# Nanobody substitutions against a DUF433 protein

A methionine on a target helix marks this site: in the starting model, side chains from all three nanobody CDR loops gather around it. The target is a DUF433 domain-containing protein from Cyanobacteriota. All structures and binding effects here are computed predictions, not laboratory measurements.

Target sequence: MRLQPISTEYIAIDPGYCFGKPRIAGTRMPVATIAKLYLEMGESLENIVQEYDLSLASVYAAMAYYYDHRQDIDRHTAESEAYVEQIRRNSTPSPLQEKLREIRGE

Starting nanobody: QVQLVESGGGLVQAGGSLRLSCAASGITVGDLLMAWYRQDPGKQRALVARIFSSGRTVYDDSVKGRFTISRDNAKNTVHLQMNSLKPEDTAVYYCNANDVPILIEYWGQGTQVTVSS

The two are predicted to dock like this:
């Protein structure tokens, strides 16, 4: 007898938004950002929930998704950082701000 | 083009106060996660205080009640008010900024704080 897996509705991808980065559904918060705050910057999940007006369930889902997709997410983050740095070196202030808004999903 | 420039460090006697300032250019501090870190000789940088874009703050336990981080959006600066200073507070203090949605981090060059007994 095989158990049927279920999907979570907490994490979403939109190919035309934030370069298709996984994010908490209904927000602009990328999964990679939750991971950086918690794992690299040492913020508690409670502070993340309160600061960004998120549910605890969504933050835990983001961390679960991150660990399930860690290699891809970390590679994408490094690629995005390199791309942003290239744009910053090569752009005047106005076009740079428009590109940064696009990357942020704004 | 992004710069963080610390100022306000120096020599002070124990029990005294200093006010560190971090002037930002090329970025807007009100949109960023701002922090002060310290570095002792031969050690890694350690968090002292953090202020979120919302204004919420987090402090290391060793400085709670003595240090206050604040932000002045009109002047694009972040401050660390350091009261009741102890010799153990002697370190190089660094201003740090994170553009959280795009995962970009910036550091200042640091300012020396020396607390003599």
């Amino acid at each position: 007898m095989r158990l049927q897996p279920i999907s979570t509705e907490y994490i979403a991808i939109d190919p035309g938004y934030c370069f298709g980065k996984p994010r908490i559904a209904g927000t602009r918060m990328p999964v990679a950002t939750i991971a950086k705050l918690y794992l690299e910057m040492g913020e508690s999940l409670e502070n993340i929930v309160q600061e960004y007006d998120l549910s605890l369930a969504s933050v835990y889902a983001a961390m679960a998704y991150y660990y399930d997709h860690r290699q891809d997410i970390d590679r994408h983050t490094a690629e995005s950082e390199a791309y942003v740095e290239q744009i910053r070196r090569n752009s005047t202030p106005s076009p740079l701000q428009e590109k940064l808004r696009e990357i942020r999903g704004e | 083009q992004v710069q963080l420039v610390e100022s306000g460090g120096g020599l002070v006697q124990a029990g005294g106060s200093l006010r560190l300032s971090c002037a930002a250019s090329g970025i807007t501090v009100g949109d960023l996660l701002m922090a002060w870190y310290r570095q002792d000789p031969g050690k890694q940088r350690a968090l002292v205080a953090r202020i979120f874009s919302s204004g919420r703050t987090v402090y290391d336990d060793s400085v709670k009640g003595r240090f206050t981080i604040s932000r002045d959006n009109a002047k694009n600066t972040v401050h660390l008010q350091m009261n009741s200073l102890k010799p153990e507070d002697t370190a190089v203090y660094y201003c740090n900024a994170n553009d959280v949605p795009i995962l970009i981090e910036y550091w200042g060059q640091g300012t020396q704080v020396t607390v003599s007994s």

Numbering runs sequentially along each chain, without an antibody scheme. The methionine is target M41. Binder CDR2 faces target E43 and E51, while CDR3 lies against target A32, T33, K36 and V84.

## 1. S54R, P101K, I102P

Binder S54 in CDR2 hydrogen-bonds to target E51. In CDR3, P101 grazes target P30, T33 and R104, and I102 rests on target I103. The sequence containing S54R, P101K and I102P is predicted to bind more tightly and becomes the running best.

In a shifted pose, R54 hydrogen-bonds to the backbone of target Q50 and E51 and pairs with D53. K101 lies against target R28 and M29, P102 skims P30, and binder R56 loses its salt bridge to target E51. Arginine plausibly suits this acidic patch, but no substitution can be credited separately.

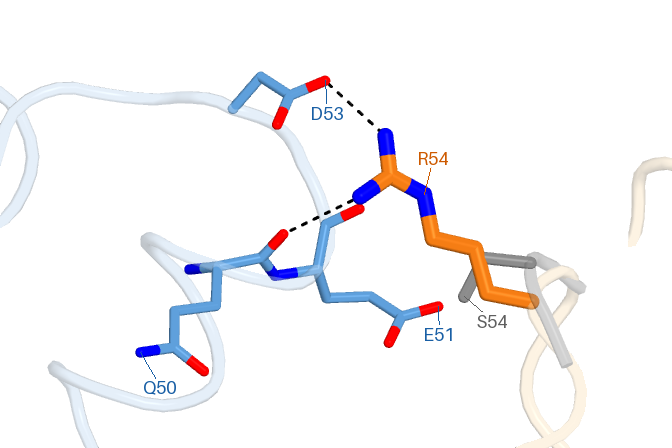
S54R beside target Q50, E51 and D53, with the old side chain gray, the new one orange and target residues blue. These views use one predicted model apiece and draw its polar contacts as dashes; the discussion ignores those that don't recur across predictions.

## 2. L103E

Binder L103 in CDR3 sits against target A32, T33 and K36. With L103E, predicted binding worsens sharply, and leucine stays.

The model cannot place this mutant reliably. The loop in its present form may be unable to accommodate a charge in place of nonpolar packing.

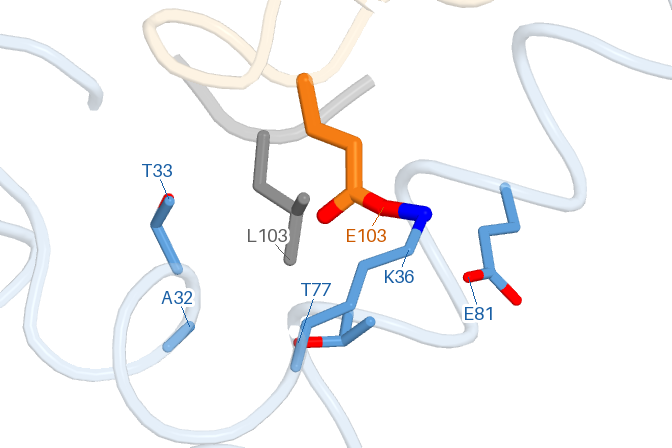
L103E with target A32, T33, K36, T77 and E81.

## 3. L103I

L103I moves the branch point of the same side chain, beside target A32, T33 and K36. Relative to the running best, it is predicted to bind worse and is dropped.

The pose moves, and I103 trades target T33 for T77, while binder V100 leaves target Y52. Shape seems to matter here beyond hydrophobicity alone.

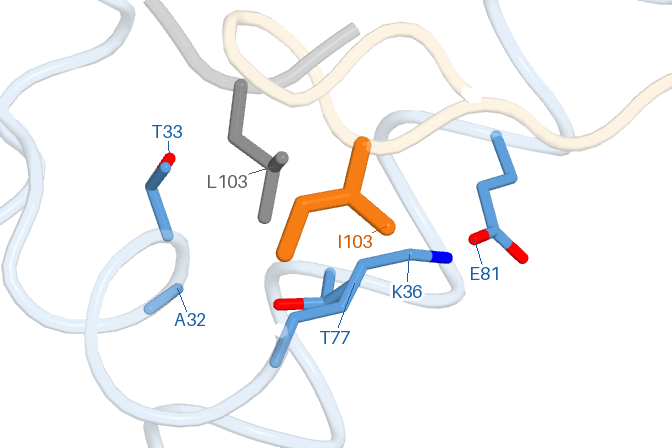
L103I with target A32, T33, K36, T77 and E81.

## 4. E105W

Binder E105 in CDR3 forms a salt bridge with target K36, close to the like charges of E40 and E81. Set against the running best, the E105W mutant is far inferior in predicted binding, so glutamate stays.

No dependable pose emerges. Added bulk or the lost charge pair may outweigh any relief from repulsion.

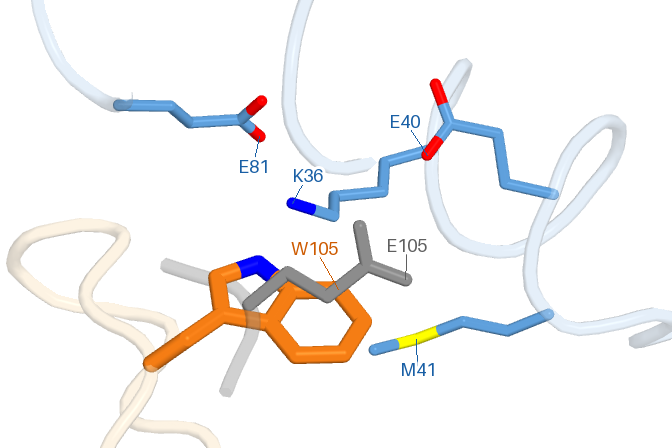
E105W with target K36, E40, M41 and E81.

## 5. Y106V

Binder Y106, at the end of CDR3, makes no lasting target contact. From what the model says, Y106V likely diminishes binding, and it is not kept.

V106 finds no steady partner either, but the pose changes and binder K101 leaves target M29. Direct contacts do not explain the result; valine may alter the loop's shape.

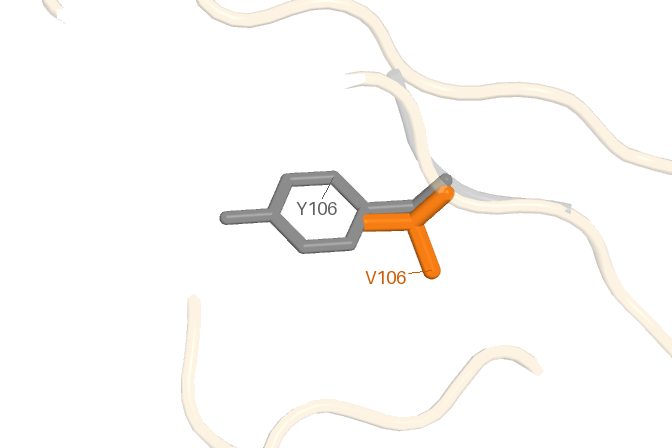
Y106V, with the old binder laid onto the new pose and no target residue near enough to draw.

## 6. L33M, R50I, F52Y

Binder L33 in CDR1 and R50 in CDR2 both touch target M41, and binder F52 lies against target E43 and E51. Per the model, L33M, R50I and F52Y together probably lower affinity greatly. None is kept.

The mutant's placement is uncertain. Disturbed packing around target M41 is a possible cause, though the three effects cannot be separated.

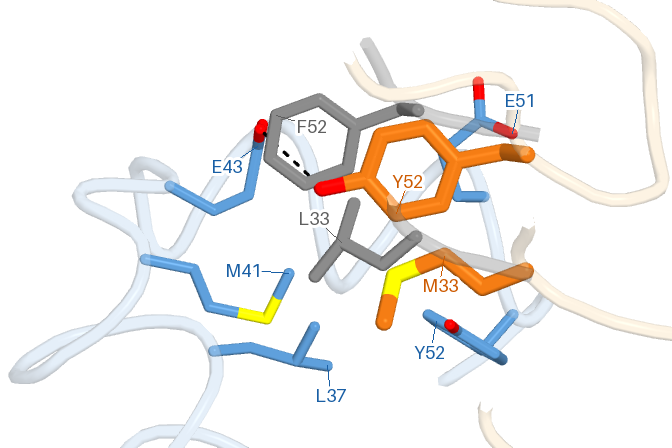
F52Y and L33M with target L37, M41, E43, E51 and Y52.

## 7. K101Y

Binder K101 runs alongside target loop residues R28 and M29. The sequence containing K101Y is predicted to bind more tightly and is carried forward.

Y101 keeps those contacts and adds target P30, while binder R56 regains its salt bridge to target E51. The ring probably offers a broader packing surface and avoids a positive charge beside target R28.

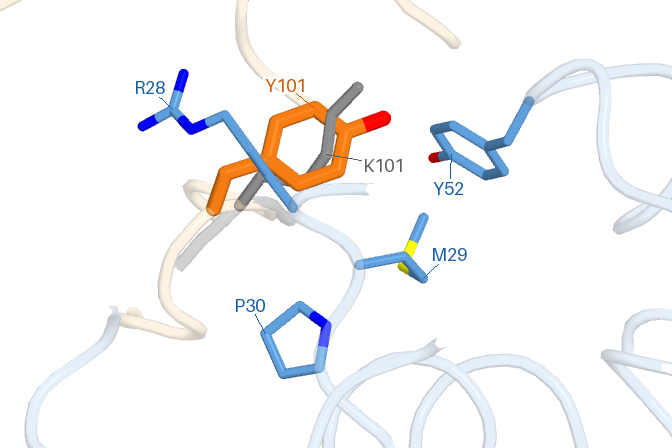
K101Y with target R28, M29, P30 and Y52.

## 8. P102T

Binder P102 only brushes target P30. With P102T, predicted binding improves greatly, giving a new running best.

The T102 backbone hydrogen-bonds to target K21. Binder E105 loses both its salt bridge to target K36 and its unfavorable closeness to E40. Removing proline's ring may free the backbone and let CDR3 settle better.

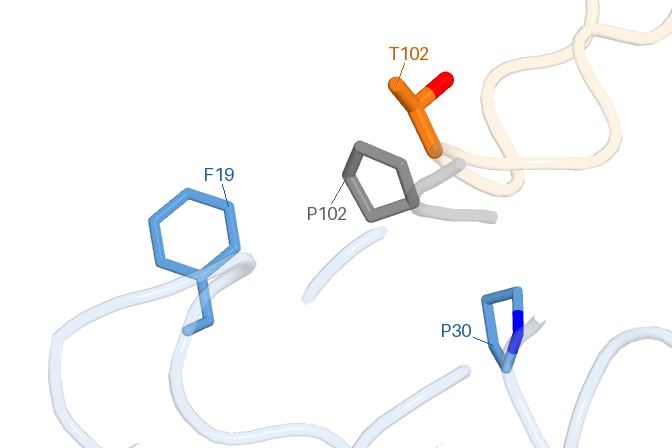
P102T with target F19 and P30.

## 9. F52P

Binder F52 rests its ring against target E43 and E51. Relative to the running best, F52P is predicted to bind far worse, and phenylalanine stays.

P52 hardly reaches target E51, and binder R54 loses its hold on target Q50 and E51. New polar contacts from binder R50 to target M41 and E43 do not compensate. Proline likely removes useful surface and distorts CDR2.

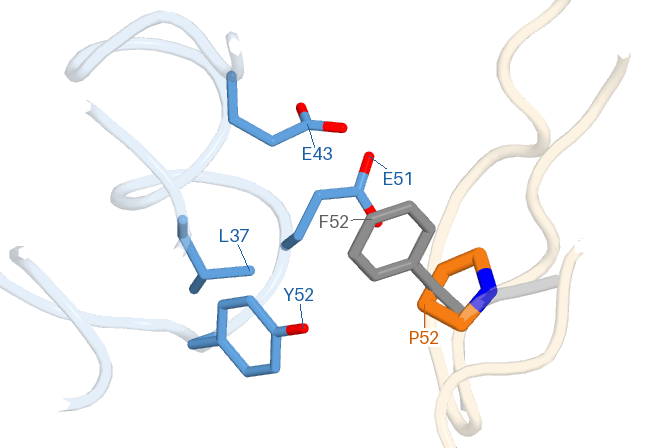
F52P with target L37, E43, E51 and Y52.

## 10. R56W

Binder R56 in CDR2 now pairs with target E43 and leans on N47. Set against the running best, the R56W mutant is inferior in modelled binding and is discarded.

W56 merely grazes target Q50 and E51, and the CDR3 contacts rearrange. The likely cost is a salt bridge that a neutral ring cannot replace.

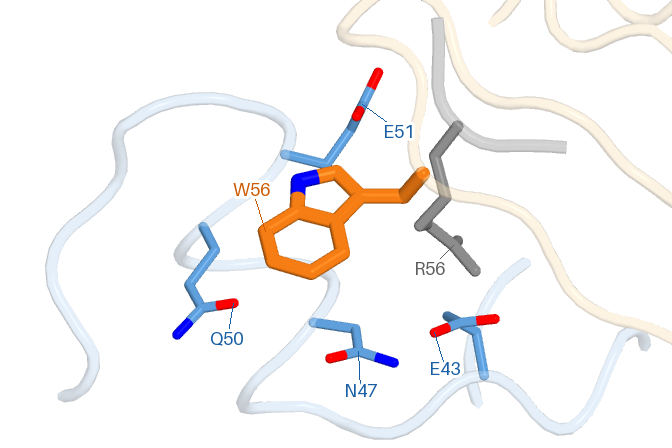
R56W with target E43, N47, Q50 and E51.

## 11. I104Y

Binder I104 in CDR3 contacts V84 on a target helix. From what the model says, I104Y likely has little effect on binding, so isoleucine stays.

Y104 touches target V84 only lightly, and the bond from binder T102 to target K21 disappears. This suggests that neither snug packing here nor that bond is essential.

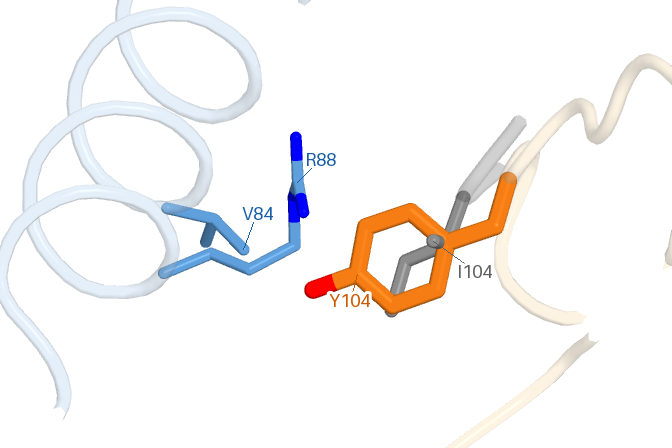
I104Y with target V84 and R88.

## 12. R54N

Binder R54 hydrogen-bonds to the target Q50 backbone, lies along E51 and bonds to it through its own backbone. The sequence containing R54N is predicted to bind more loosely, and arginine is retained.

N54 still touches target E51 but loses the hydrogen bonds, and extra CDR3 packing does not make up the difference. Arginine's reach and charge probably both help.

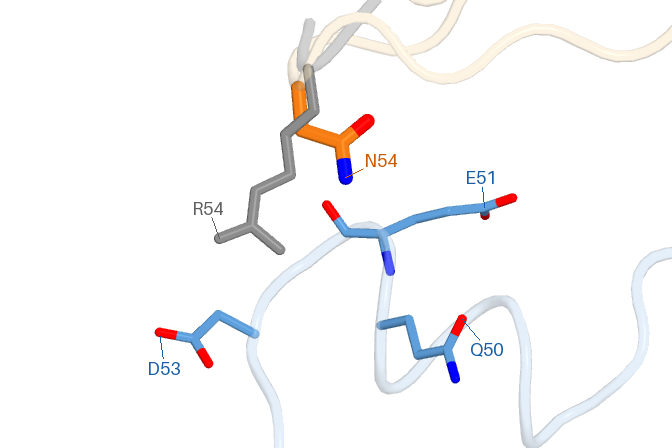
R54N with target Q50, E51 and D53.

## 13. F52Y, R54H, L103W

Binder F52 contacts target E43 and E51, R54 holds target Q50 and E51, and L103 meets target A32 and T33. Per the model, F52Y, R54H and L103W together probably lower affinity sharply. The running best stands.

Binder Y52 adds a hydrogen bond to target E43, H54 bonds to target E51 but not Q50, and W103 covers target T33 and K36. Binder T102 releases target K21. These reasonable-looking contacts do not explain so large a drop or single out a cause.

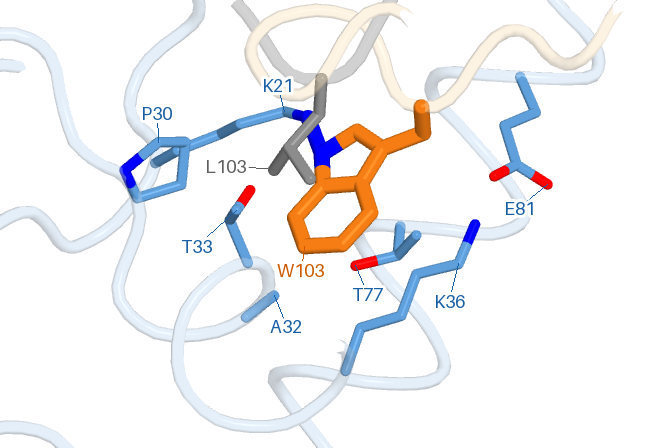
L103W with nearby target residues, including K21, A32, T33 and K36.

## 14. L103E

L103E is now made in a loop carrying Y101 and T102, where leucine touches target A32 and T33. Predicted binding holds roughly level, and leucine stays.

E103 forms a salt bridge with target K21 and rests on P30, while binder T102 and I104 lose target K21 and V84, respectively. The contrast with mutant 2 suggests that the altered loop lets glutamate reach a compensating charge.

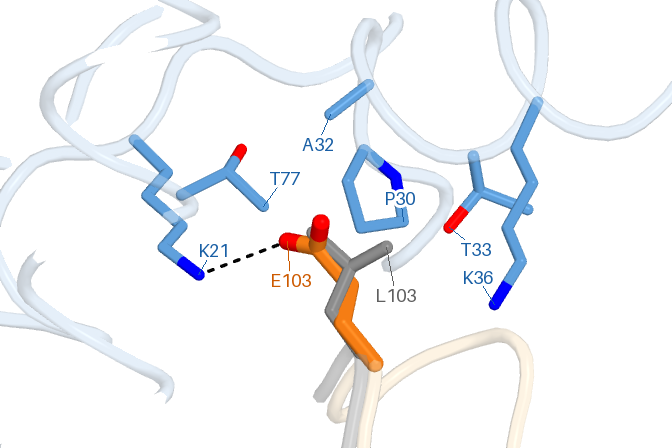
L103E with target K21, P30, A32, T33, K36 and T77.

## 15. L33I, R50L, V100F

Binder L33 and R50 meet target M41. Binder V100 in CDR3 sits against target T33 and Y52, with a backbone hydrogen bond to T33. Relative to the running best, the combination of L33I, R50L and V100F is expected to bind far worse and is rejected.

The model settles on no trustworthy arrangement. Crowding by phenylalanine or poorer packing around target M41 could be responsible.

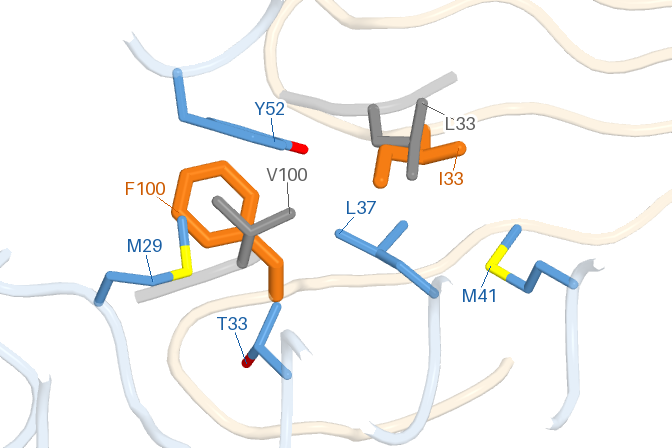
V100F and L33I with target M29, T33, L37, M41 and Y52.

## 16. Y106R

Binder Y106 now lies against target R88. Set against the running best, the Y106R mutant is nearly indistinguishable in predicted binding, and tyrosine remains.

R106 just skims target V84 and R88. Given the loss with valine in mutant 5, this position may prefer a longer side chain without needing a ring.

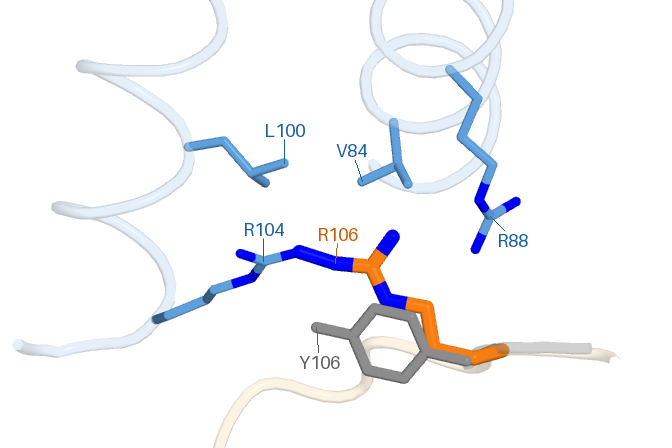
Y106R with target V84, R88, L100 and R104.

## What the predictions favor

The overall best is mutant 8, which carries S54R, P101Y and I102T relative to the start. It is predicted to bind far better than the starting nanobody, with a confidently modelled interface.

Final sequence: QVQLVESGGGLVQAGGSLRLSCAASGITVGDLLMAWYRQDPGKQRALVARIFSRGRTVYDDSVKGRFTISRDNAKNTVHLQMNSLKPEDTAVYYCNANDVYTLIEYWGQGTQVTVSS

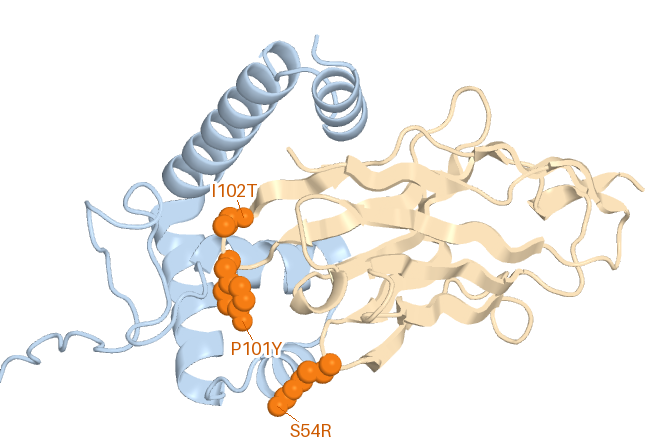
The final complex, with the target pale blue, the binder pale orange and side chains that differ from the start as orange spheres.

In CDR2, the predictions favor long, positive side chains around an aromatic ring: binder R54 at target Q50 and E51, R56 at target E43, and F52 against both glutamates. In CDR3, they favor an aromatic residue at 101 against target R28 and M29, and threonine over proline at 102, near target K21.

Binder L33 and R50 cover target M41, N98 bonds to target K36, and V100 fits against target T33 and Y52. None is tested alone, so keeping them is the cautious choice. Leucine suits binder position 103, where glutamate is tolerated only in the later loop. Positions 104 and 106 allow some variation.

The predictions disfavor proline at binder 52, asparagine at 54, tryptophan at 56, and the combined changes involving 33 and 50. In the earlier loop, they also disfavor isoleucine at 103, tryptophan at 105 and valine at 106.